# Notebook: a nanobody against a YwqK family antitoxin

The target was a toxin-antitoxin system YwqK family antitoxin from Actinomycetes, possibly a single domain of it. The binder was a nanobody, a single antibody domain that grips with three loops, CDR1 to CDR3. Residues are numbered sequentially along each chain.

The surface covered by the binder mixed strands and loops. W75, L83, F88, M62 and I36 offered greasy and aromatic ground, while R59, K93, R99 and R117 made much of the rest positively charged. In the starting design, CDR1 and CDR2 covered most of the greasy part, and CDR3 reached the charged part.

All structures and outcomes here are computed predictions; none was measured at the bench.

Target sequence: MADDAADALAPGEGGLDAEGRRHGPWRESDPHGGTIAGEYVHGDRHGPWTHFFADGRVRSEMHYERGELAGPTTWYRATGGLLQRGAFLDGEKHGRWTRWDAAGRLLDEGEFDRGARTGEWNRYAPDGSVRKITRHRGRPDA

Starting binder sequence: QVQLQESGGGLVQPGGSLRLSCAASGTDDDLFFAGWYRQAPGKERELVASIIDGVITHYAESVEGRFTISRDNVKNTLYLQMNSLKPEDTAMYYCRDFETDSWGQGTQVTVSS

Co-folded model of the target and the binder:
Amino acid sequence: MADDAADALAPGEGGLDAEGRRHGPWRESDPHGGTIAGEYVHGDRHGPWTHFFADGRVRSEMHYERGELAGPTTWYRATGGLLQRGAFLDGEKHGRWTRWDAAGRLLDEGEFDRGARTGEWNRYAPDGSVRKITRHRGRPDA
Amino acid sequence: QVQLQESGGGLVQPGGSLRLSCAASGTDDDLFFAGWYRQAPGKERELVASIIDGVITHYAESVEGRFTISRDNVKNTLYLQMNSLKPEDTAMYYCRDFETDSWGQGTQVTVSS
Repeated sequence: MADDAADALAPGEGGLDAEGRRHGPWRESDPHGGTIAGEYVHGDRHGPWTHFFADGRVRSEMHYERGELAGPTTWYRATGGLLQRGAFLDGEKHGRWTRWDAAGRLLDEGEFDRGARTGEWNRYAPDGSVRKITRHRGRPDA
Repeated sequence: QVQLQESGGGLVQPGGSLRLSCAASGTDDDLFFAGWYRQAPGKERELVASIIDGVITHYAESVEGRFTISRDNVKNTLYLQMNSLKPEDTAMYYCRDFETDSWGQGTQVTVSS
């Protein structure tokens, strides 16, 4: 049984279930020198997954359900600070999403409905005031 | 506004390979969350592969192990490397930027003897 979470694993390490599928804690390399770590349930990513830059700082915090992105996510810039934050539903962006620029100031914010922008989206000026509002019709069948 | 242009489609025999490209322009968007869809005649458009921040990938079961999605941050271009192509891969392939819900015009892939 793989204790001490995926944080203690070397890249490419993890367990298998009886059918040879990835199961339990895993740590995997990315093609840019970073790593991603979390748990598999019978071959599917499930629960929290954390992506790290090559220097070990957190790049993102994500969640999966049965192999699909689901739930809260936060992404960080390599220079520090927030890049964007929101949530997924069944692999699509859903709910309120916020992005920040490299100086840590709000860039834009609005809602997704199962992958499509909906409602009012605000673009911000460097002083934090709303510079532009874009209104999206949303999904045709919603 | 993001504009997306696909290229690299064509006619190929079964077992062959193609590399699709999708160039993004008209914005500072770096294809942070982007992917490839395909649509065969008479079928609904389906997700083939997606990538977040150039590193977190997802593949449809039907293409896993044969297709590889990647992003070139410098060229602001999304790629789909398609190996071991099968006739059932025949479709129009579309690039999507999930940040803006923008779509390209598509590039045709035809796999036939």

Each mutant was compared with the parent, meaning the best design up to that point.

## 1. D28I/I56L

Both replacements were made in the starting design. D28, in CDR1, had no steady contact with the target. I56, in CDR2, sat against target I36, H51 and M62. When introduced into this binder, D28I/I56L was predicted to impair binding to the target severely, and the parent was kept. The model could not place the mutant reliably, and the parent's contacts do not explain so large a drop.

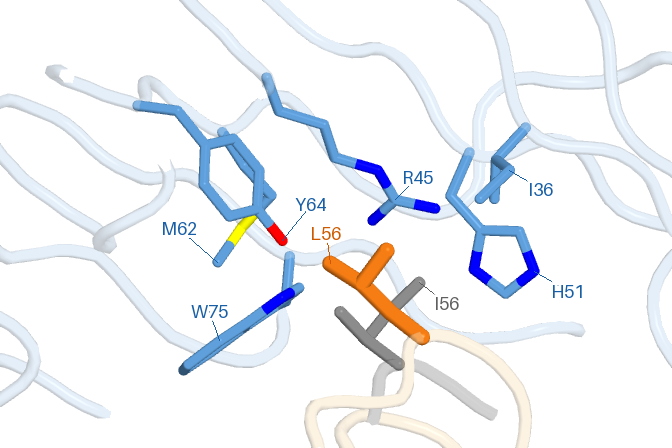
Close-up of I56L near target residues I36, H51, M62 and W75, with the old side chain gray, the new one orange and the target blue. In every panel, a dashed line is a polar contact in that particular model; the description keeps to bonds found in a majority of the models.

## 2. F32V/F33L

These CDR1 neighbors were both aromatic. F32 lay against target W75, L83 and Q84, and F33 against F88 and K93. What happened to predicted binding with F32V/F33L was that it went down, by a wide margin, so the parent stayed. No trustworthy interface was modelled. A likely reason is that valine and leucine are smaller and lack the aromatic ring.

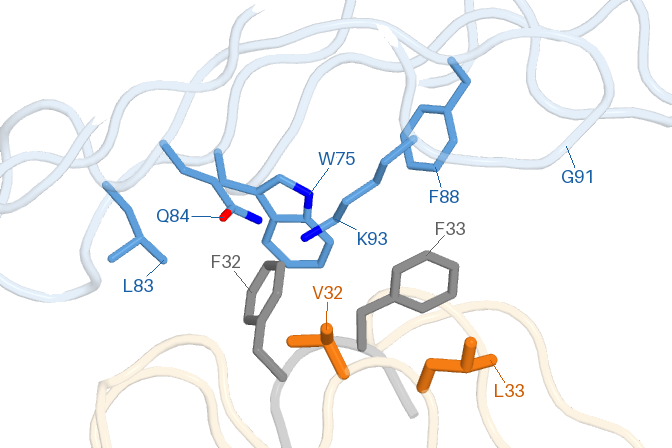
Close-up of F32V and F33L with target residues W75, L83, Q84, F88 and K93.

## 3. D53G/E99L

D53, in CDR2, formed a salt bridge with target R59 and rested on W75. E99, in CDR3, formed salt bridges with K93 and R99, and its backbone hydrogen-bonded to R117. D53G/E99L, predicted call: no real difference. The parent was retained.

The modelled pose shifted. G53 only grazed D30 and H51, while L99 lay on W75. F32 exchanged L83 and Q84 for H51 and R59, and F33 gained W75 but lost K93. The new greasy contacts may have offset the lost charge pairs.

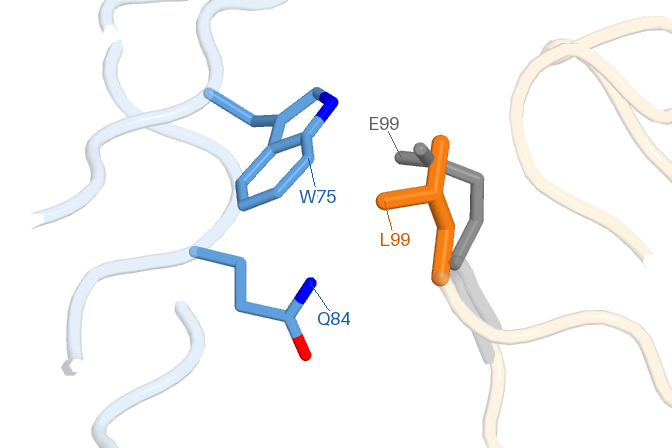
Close-up of E99L near target residues W75 and Q84, with the old binder laid onto the new pose.

## 4. F32D/G54D

F32 again covered target W75, L83 and Q84; G54, in CDR2, made only slight contact with H32. The F32D/G54D variant's predicted affinity probably sank far below the running best, and the parent was unchanged. The mutant's interface could not be modelled with confidence. F32D probably hurt by putting a negative charge where an aromatic ring had met greasy residues, though G54D was not tested separately.

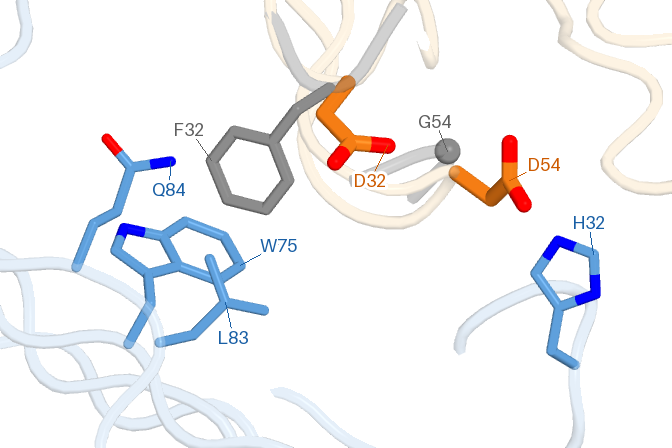
Close-up of F32D and G54D near target residues H32, W75, L83 and Q84, with the variant laid onto the earlier design's pose.

## 5. D53E/R96S

D53 paired with target R59 and touched W75. R96, in CDR3, formed a salt bridge with E92 and a side-chain hydrogen bond to the backbone of G115. Following D53E/R96S, this binder was predicted to bind the target much more weakly; the parent remained. No dependable pose emerged. Glutamate kept the negative charge at 53, so the loss of arginine's positive charge at 96 may have mattered, but the pair cannot be separated.

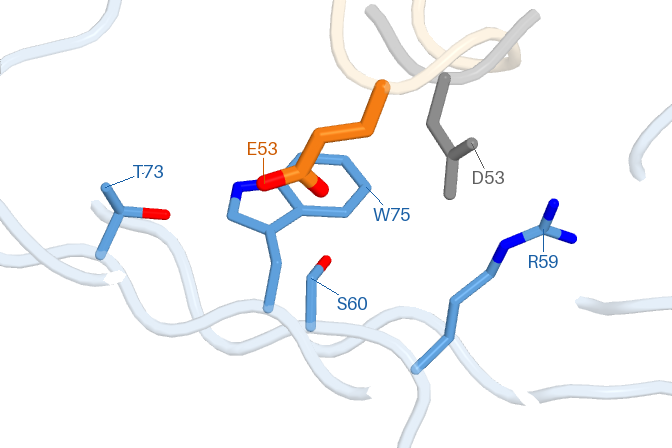
Close-up of D53E near target residues R59, S60, T73 and W75, with the variant laid onto the earlier design's pose.

## 6. D53R/I56K

Both replacements fell in CDR2. D53 held its salt bridge with target R59 and its contact with W75, while I56 touched I36, H51 and M62. When introduced into this binder, D53R/I56K was predicted to impair binding to the target badly, leaving the parent in place. The modelled interface was unreliable. Arginine at 53 would bring a positive charge toward R59, a plausible source of repulsion.

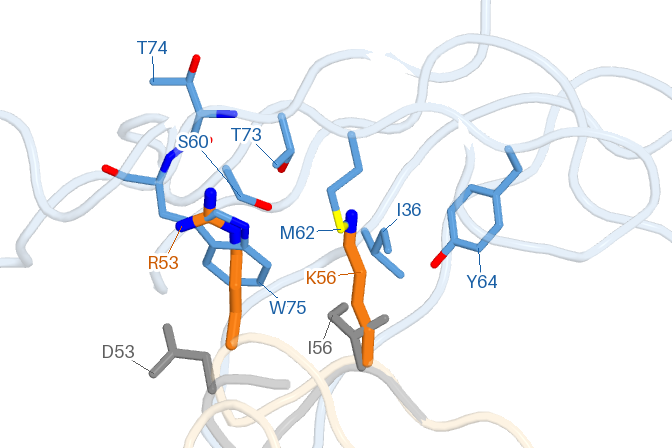
Close-up of D53R and I56K near target residues I36, M62, Y64 and W75, with the variant laid onto the earlier design's pose.

## 7. D29N/E99D

D29, in CDR1, had no steady target contact. E99 bridged to target K93 and R99, with a backbone hydrogen bond to R117. What happened to predicted binding with D29N/E99D was that it went up, and this mutant became the new parent.

N29 now lightly touched R77, L83, Q84 and R99. D99 kept the K93 salt bridge and the backbone bond to R117, lay against R99, and gained a hydrogen bond to Q84. That added bond may have helped, but the replacements were not separated.

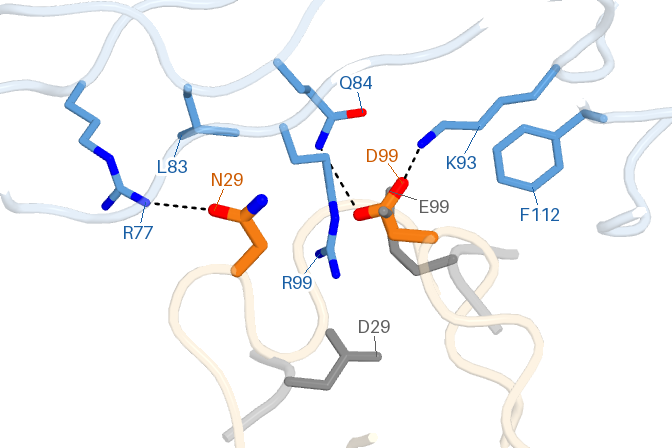
Close-up of D29N and E99D with target residues R77, L83, Q84, K93 and R99.

## 8. D53I/T100K

In the new parent, D53 still paired with target R59 and touched W75. T100, in CDR3, lightly met R99 and R117. D53I/T100K, predicted call: much worse. The parent was not replaced, and no credible pose was found. T100K probably added a positive charge close to two target arginines; losing the D53 salt bridge may not suffice as a reason, since D53G/E99L had held level.

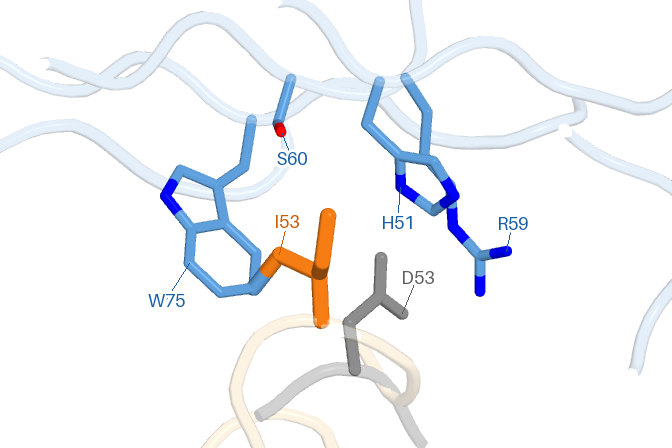
Close-up of D53I with target residues H51, R59, S60 and W75.

## 9. D28F/F98W

D28 now made slight contact with target R77 and A102. F98, in CDR3, made equally light contact with K93, F112 and G115. The D28F/F98W variant's predicted affinity probably sank far below the running best, so the parent carried on. The model lost confidence in the interface. With such light contacts beforehand, the cause is unclear.

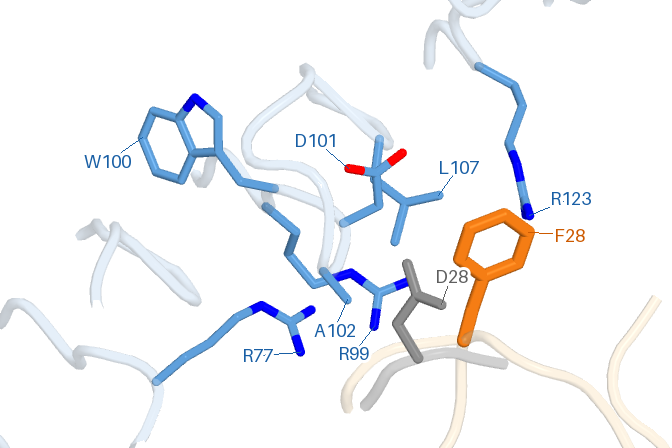
Close-up of D28F near target residues R77, W100, D101 and A102, with the variant laid onto the earlier design's pose.

## 10. D28F/F33W

D28 had its light contacts with target R77 and A102, while F33 rested on F88 and K93. Following D28F/F33W, this binder was predicted to bind the target far more weakly, and the parent was kept. No interface could be assigned securely. Tryptophan kept an aromatic side chain at 33 but is larger than phenylalanine, so it may have fitted poorly.

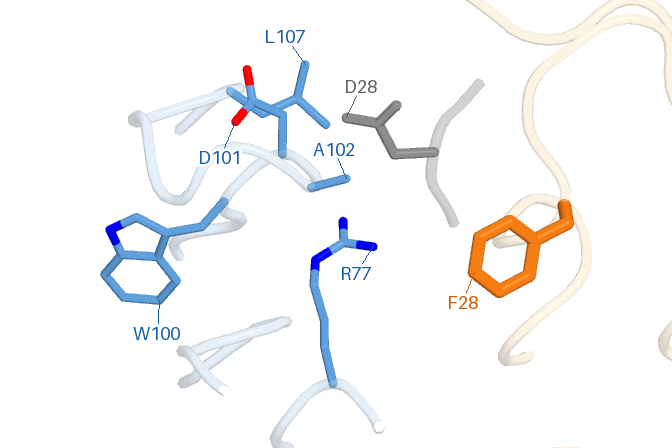
Close-up of D28F near target residues R77, W100, D101, A102 and L107, with the variant laid onto the earlier design's pose.

## 11. I52P/D99V

I52, in CDR2, sat on target W75 and F88. D99 hydrogen-bonded to Q84, bridged to K93, lay against R99, and used its backbone to bond R117. When introduced into this binder, I52P/D99V was predicted to impair binding to the target strongly; the parent stood. The resulting pose was not credible. Valine cannot supply the negative charge that faced K93, but I52P may have contributed too.

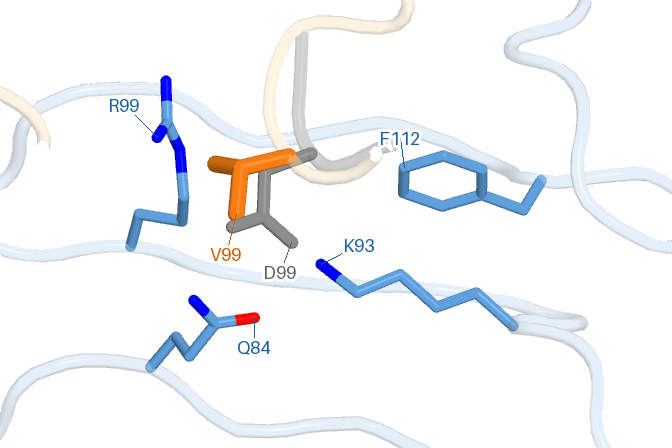
Close-up of D99V near target residues Q84, K93, R99 and F112, with the variant laid onto the earlier design's pose.

## 12. D28P/D53L

D28 lightly touched target R77 and A102; D53 bridged to R59 and met W75. What happened to predicted binding with D28P/D53L was that it went down sharply, and the parent was retained. The mutant had no reliable modelled interface. The contacts do not show which replacement did more harm.

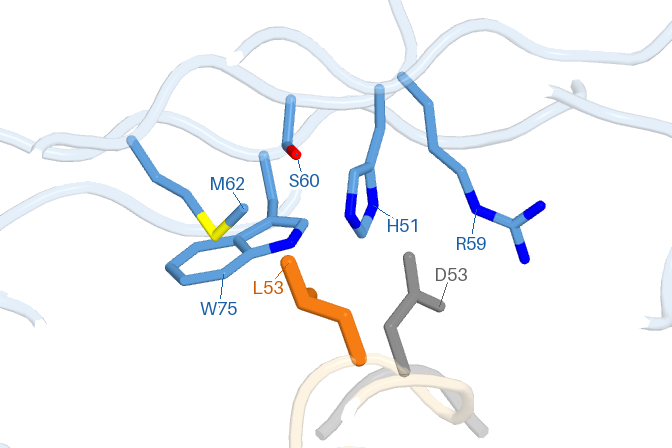
Close-up of D53L near target residues H51, R59, M62 and W75, with the variant laid onto the earlier design's pose.

## 13. F32Q/D53P

F32 covered target W75, L83 and Q84, and D53 held R59 and W75. F32Q/D53P, predicted call: much worse. The parent was unchanged, and the model settled on no convincing pose. Glutamine is polar and has no ring, so it was probably a poor substitute against W75 and L83.

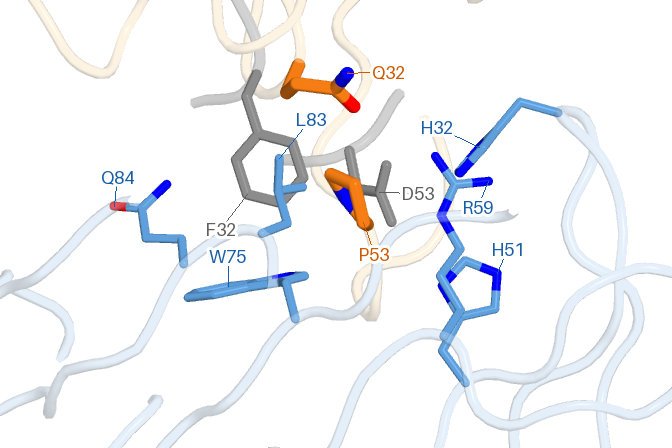
Close-up of F32Q and D53P with target residues R59, W75, L83 and Q84.

## 14. F32P/I56V

F32 kept the same three target neighbors, W75, L83 and Q84. I56 now touched H51 and M62. The F32P/I56V variant's predicted affinity probably sank far below the running best, and the parent remained. Its placement on the target was untrustworthy. Loss of the aromatic ring at 32 is the likelier reason, as valine is only slightly smaller than isoleucine.

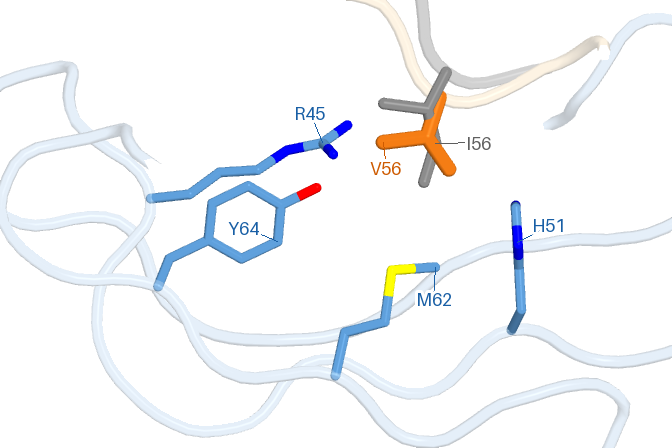
Close-up of I56V with target residues R45, H51, M62 and Y64.

## 15. N29T/T100S

N29 lightly touched target R77, L83, Q84 and R99, and T100 touched R99 and R117. Following N29T/T100S, this binder was predicted to bind the target more weakly, and the parent was kept.

T29 had no steady contact, and S100 kept only a slight one with R117. Salt bridges appeared from D28 to R123 and from R96 to E92, but D99 lost its hydrogen bond to Q84. That loss may have outweighed the gains.

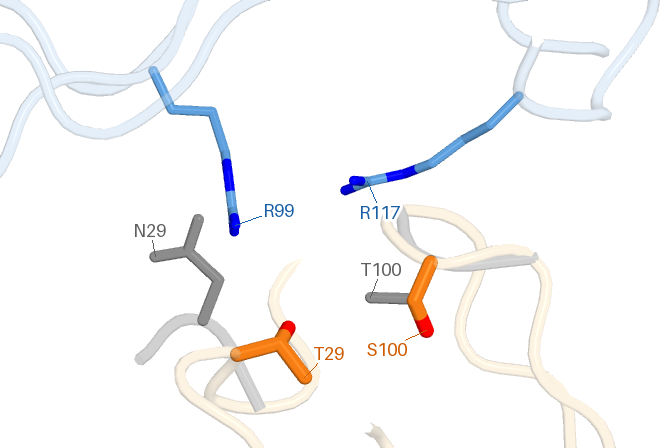
Close-up of N29T and T100S near target residues R99 and R117, with the old binder laid onto the new pose.

## 16. N29E/D101S

N29 had its light contacts with target R77, L83, Q84 and R99. D101, in CDR3, lay against R117 and its side chain hydrogen-bonded to that residue's backbone. When introduced into this binder, N29E/D101S was predicted to improve binding to the target, and it became the new parent.

E29 formed a salt bridge with R77 and lay against L107. S101 kept the hydrogen bond to the R117 backbone, and V55 gained W75. The new charge pair at 29 probably helped, though D101S came with it.

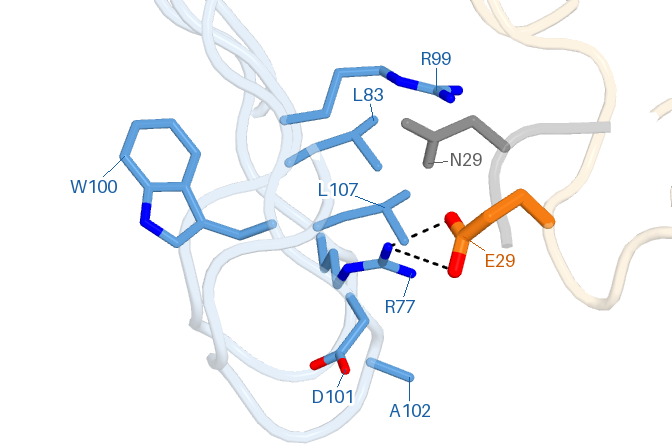
Close-up of N29E with target residues R77, R99, W100 and L107.

## 17. E29L/I56L

E29 paired with target R77 and touched L107; I56 now sat against M62 and W75. What happened to predicted binding with E29L/I56L was that it went down, so the parent stayed.

L29 had no steady contact, and L56 kept M62 but not W75. I52 lost F88 and V55 lost W75, while D28 gained a salt bridge with R123. Uncharged leucine could not pair with R77, which probably contributed.

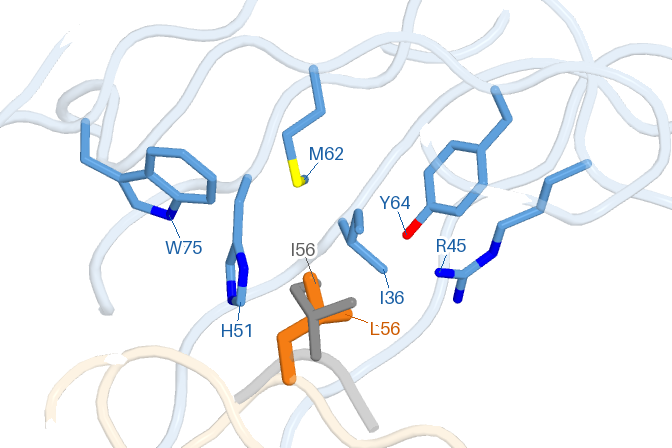
Close-up of I56L with target residues I36, H51, M62 and W75.

## 18. F32M/S101R

F32 still covered target W75, L83 and Q84, and the side chain of S101 hydrogen-bonded to the backbone of R117. F32M/S101R, predicted call: much worse. The parent was kept, as the mutant yielded no interface worth trusting. Methionine is greasy but not aromatic, which may explain part of the drop; arginine near R117 may have added repulsion.

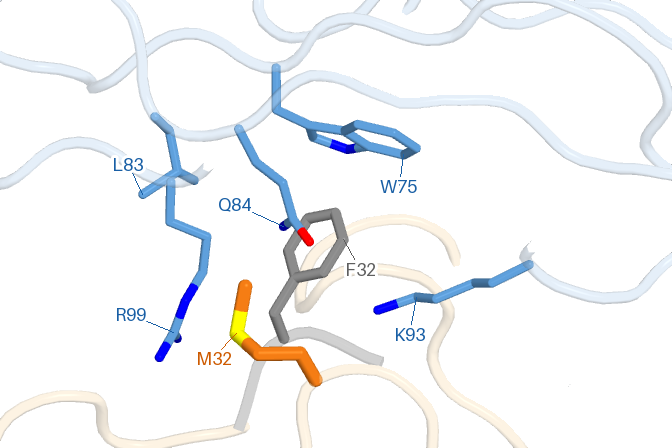
Close-up of F32M with target residues W75, L83, Q84, K93 and R99.

## The best design

The best design was the N29E/D101S mutant, which differed from the starting binder by D29E, E99D and D101S. It was predicted to bind far better than the start, with a confidently modelled interface.

Final binder sequence: QVQLQESGGGLVQPGGSLRLSCAASGTDEDLFFAGWYRQAPGKERELVASIIDGVITHYAESVEGRFTISRDNVKNTLYLQMNSLKPEDTAMYYCRDFDTSSWGQGTQVTVSS

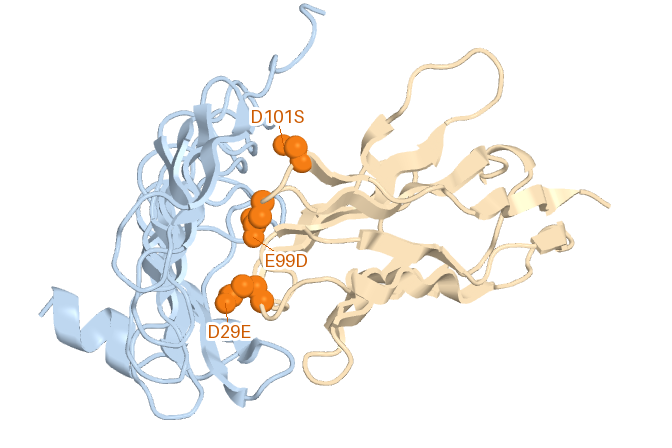
The whole final complex, with the target pale blue, the binder pale orange and the side chains that differ from the start shown as orange spheres.

## What this target wants from a binder

The predictions favor an aromatic, greasy center with well-placed negative charges around it. F32 belongs over target W75, L83 and Q84: valine, aspartate, glutamine, proline and methionine all came with large predicted losses, though always beside a second replacement. F33, over F88 and K93, also looks best left as phenylalanine, since mutants with leucine or tryptophan there fared badly. In CDR2, I52 and I56 supply greasy contacts, and no mutant that changed either one improved.

Acids suit the positive patches. Glutamate at 29 can reach R77, where aspartate made no steady contact and leucine could not pair. Aspartate at 99 faces K93 and R99. Leucine at 99 held level only alongside D53G and in a shifted pose, so that charge is favored rather than strictly required. D53 faces R59 and is the safest choice there; glycine was tolerated in that same mutant, while glutamate, arginine, isoleucine, leucine and proline all appeared in much weaker ones.

Serine at 101 is enough to hold the R117 backbone. It seems wise to avoid added positive charge near R59, R99 and R117, and to leave D28 alone, since every mutant that changed it was predicted to be far weaker. Because the replacements came in pairs, the share owed to each remains uncertain.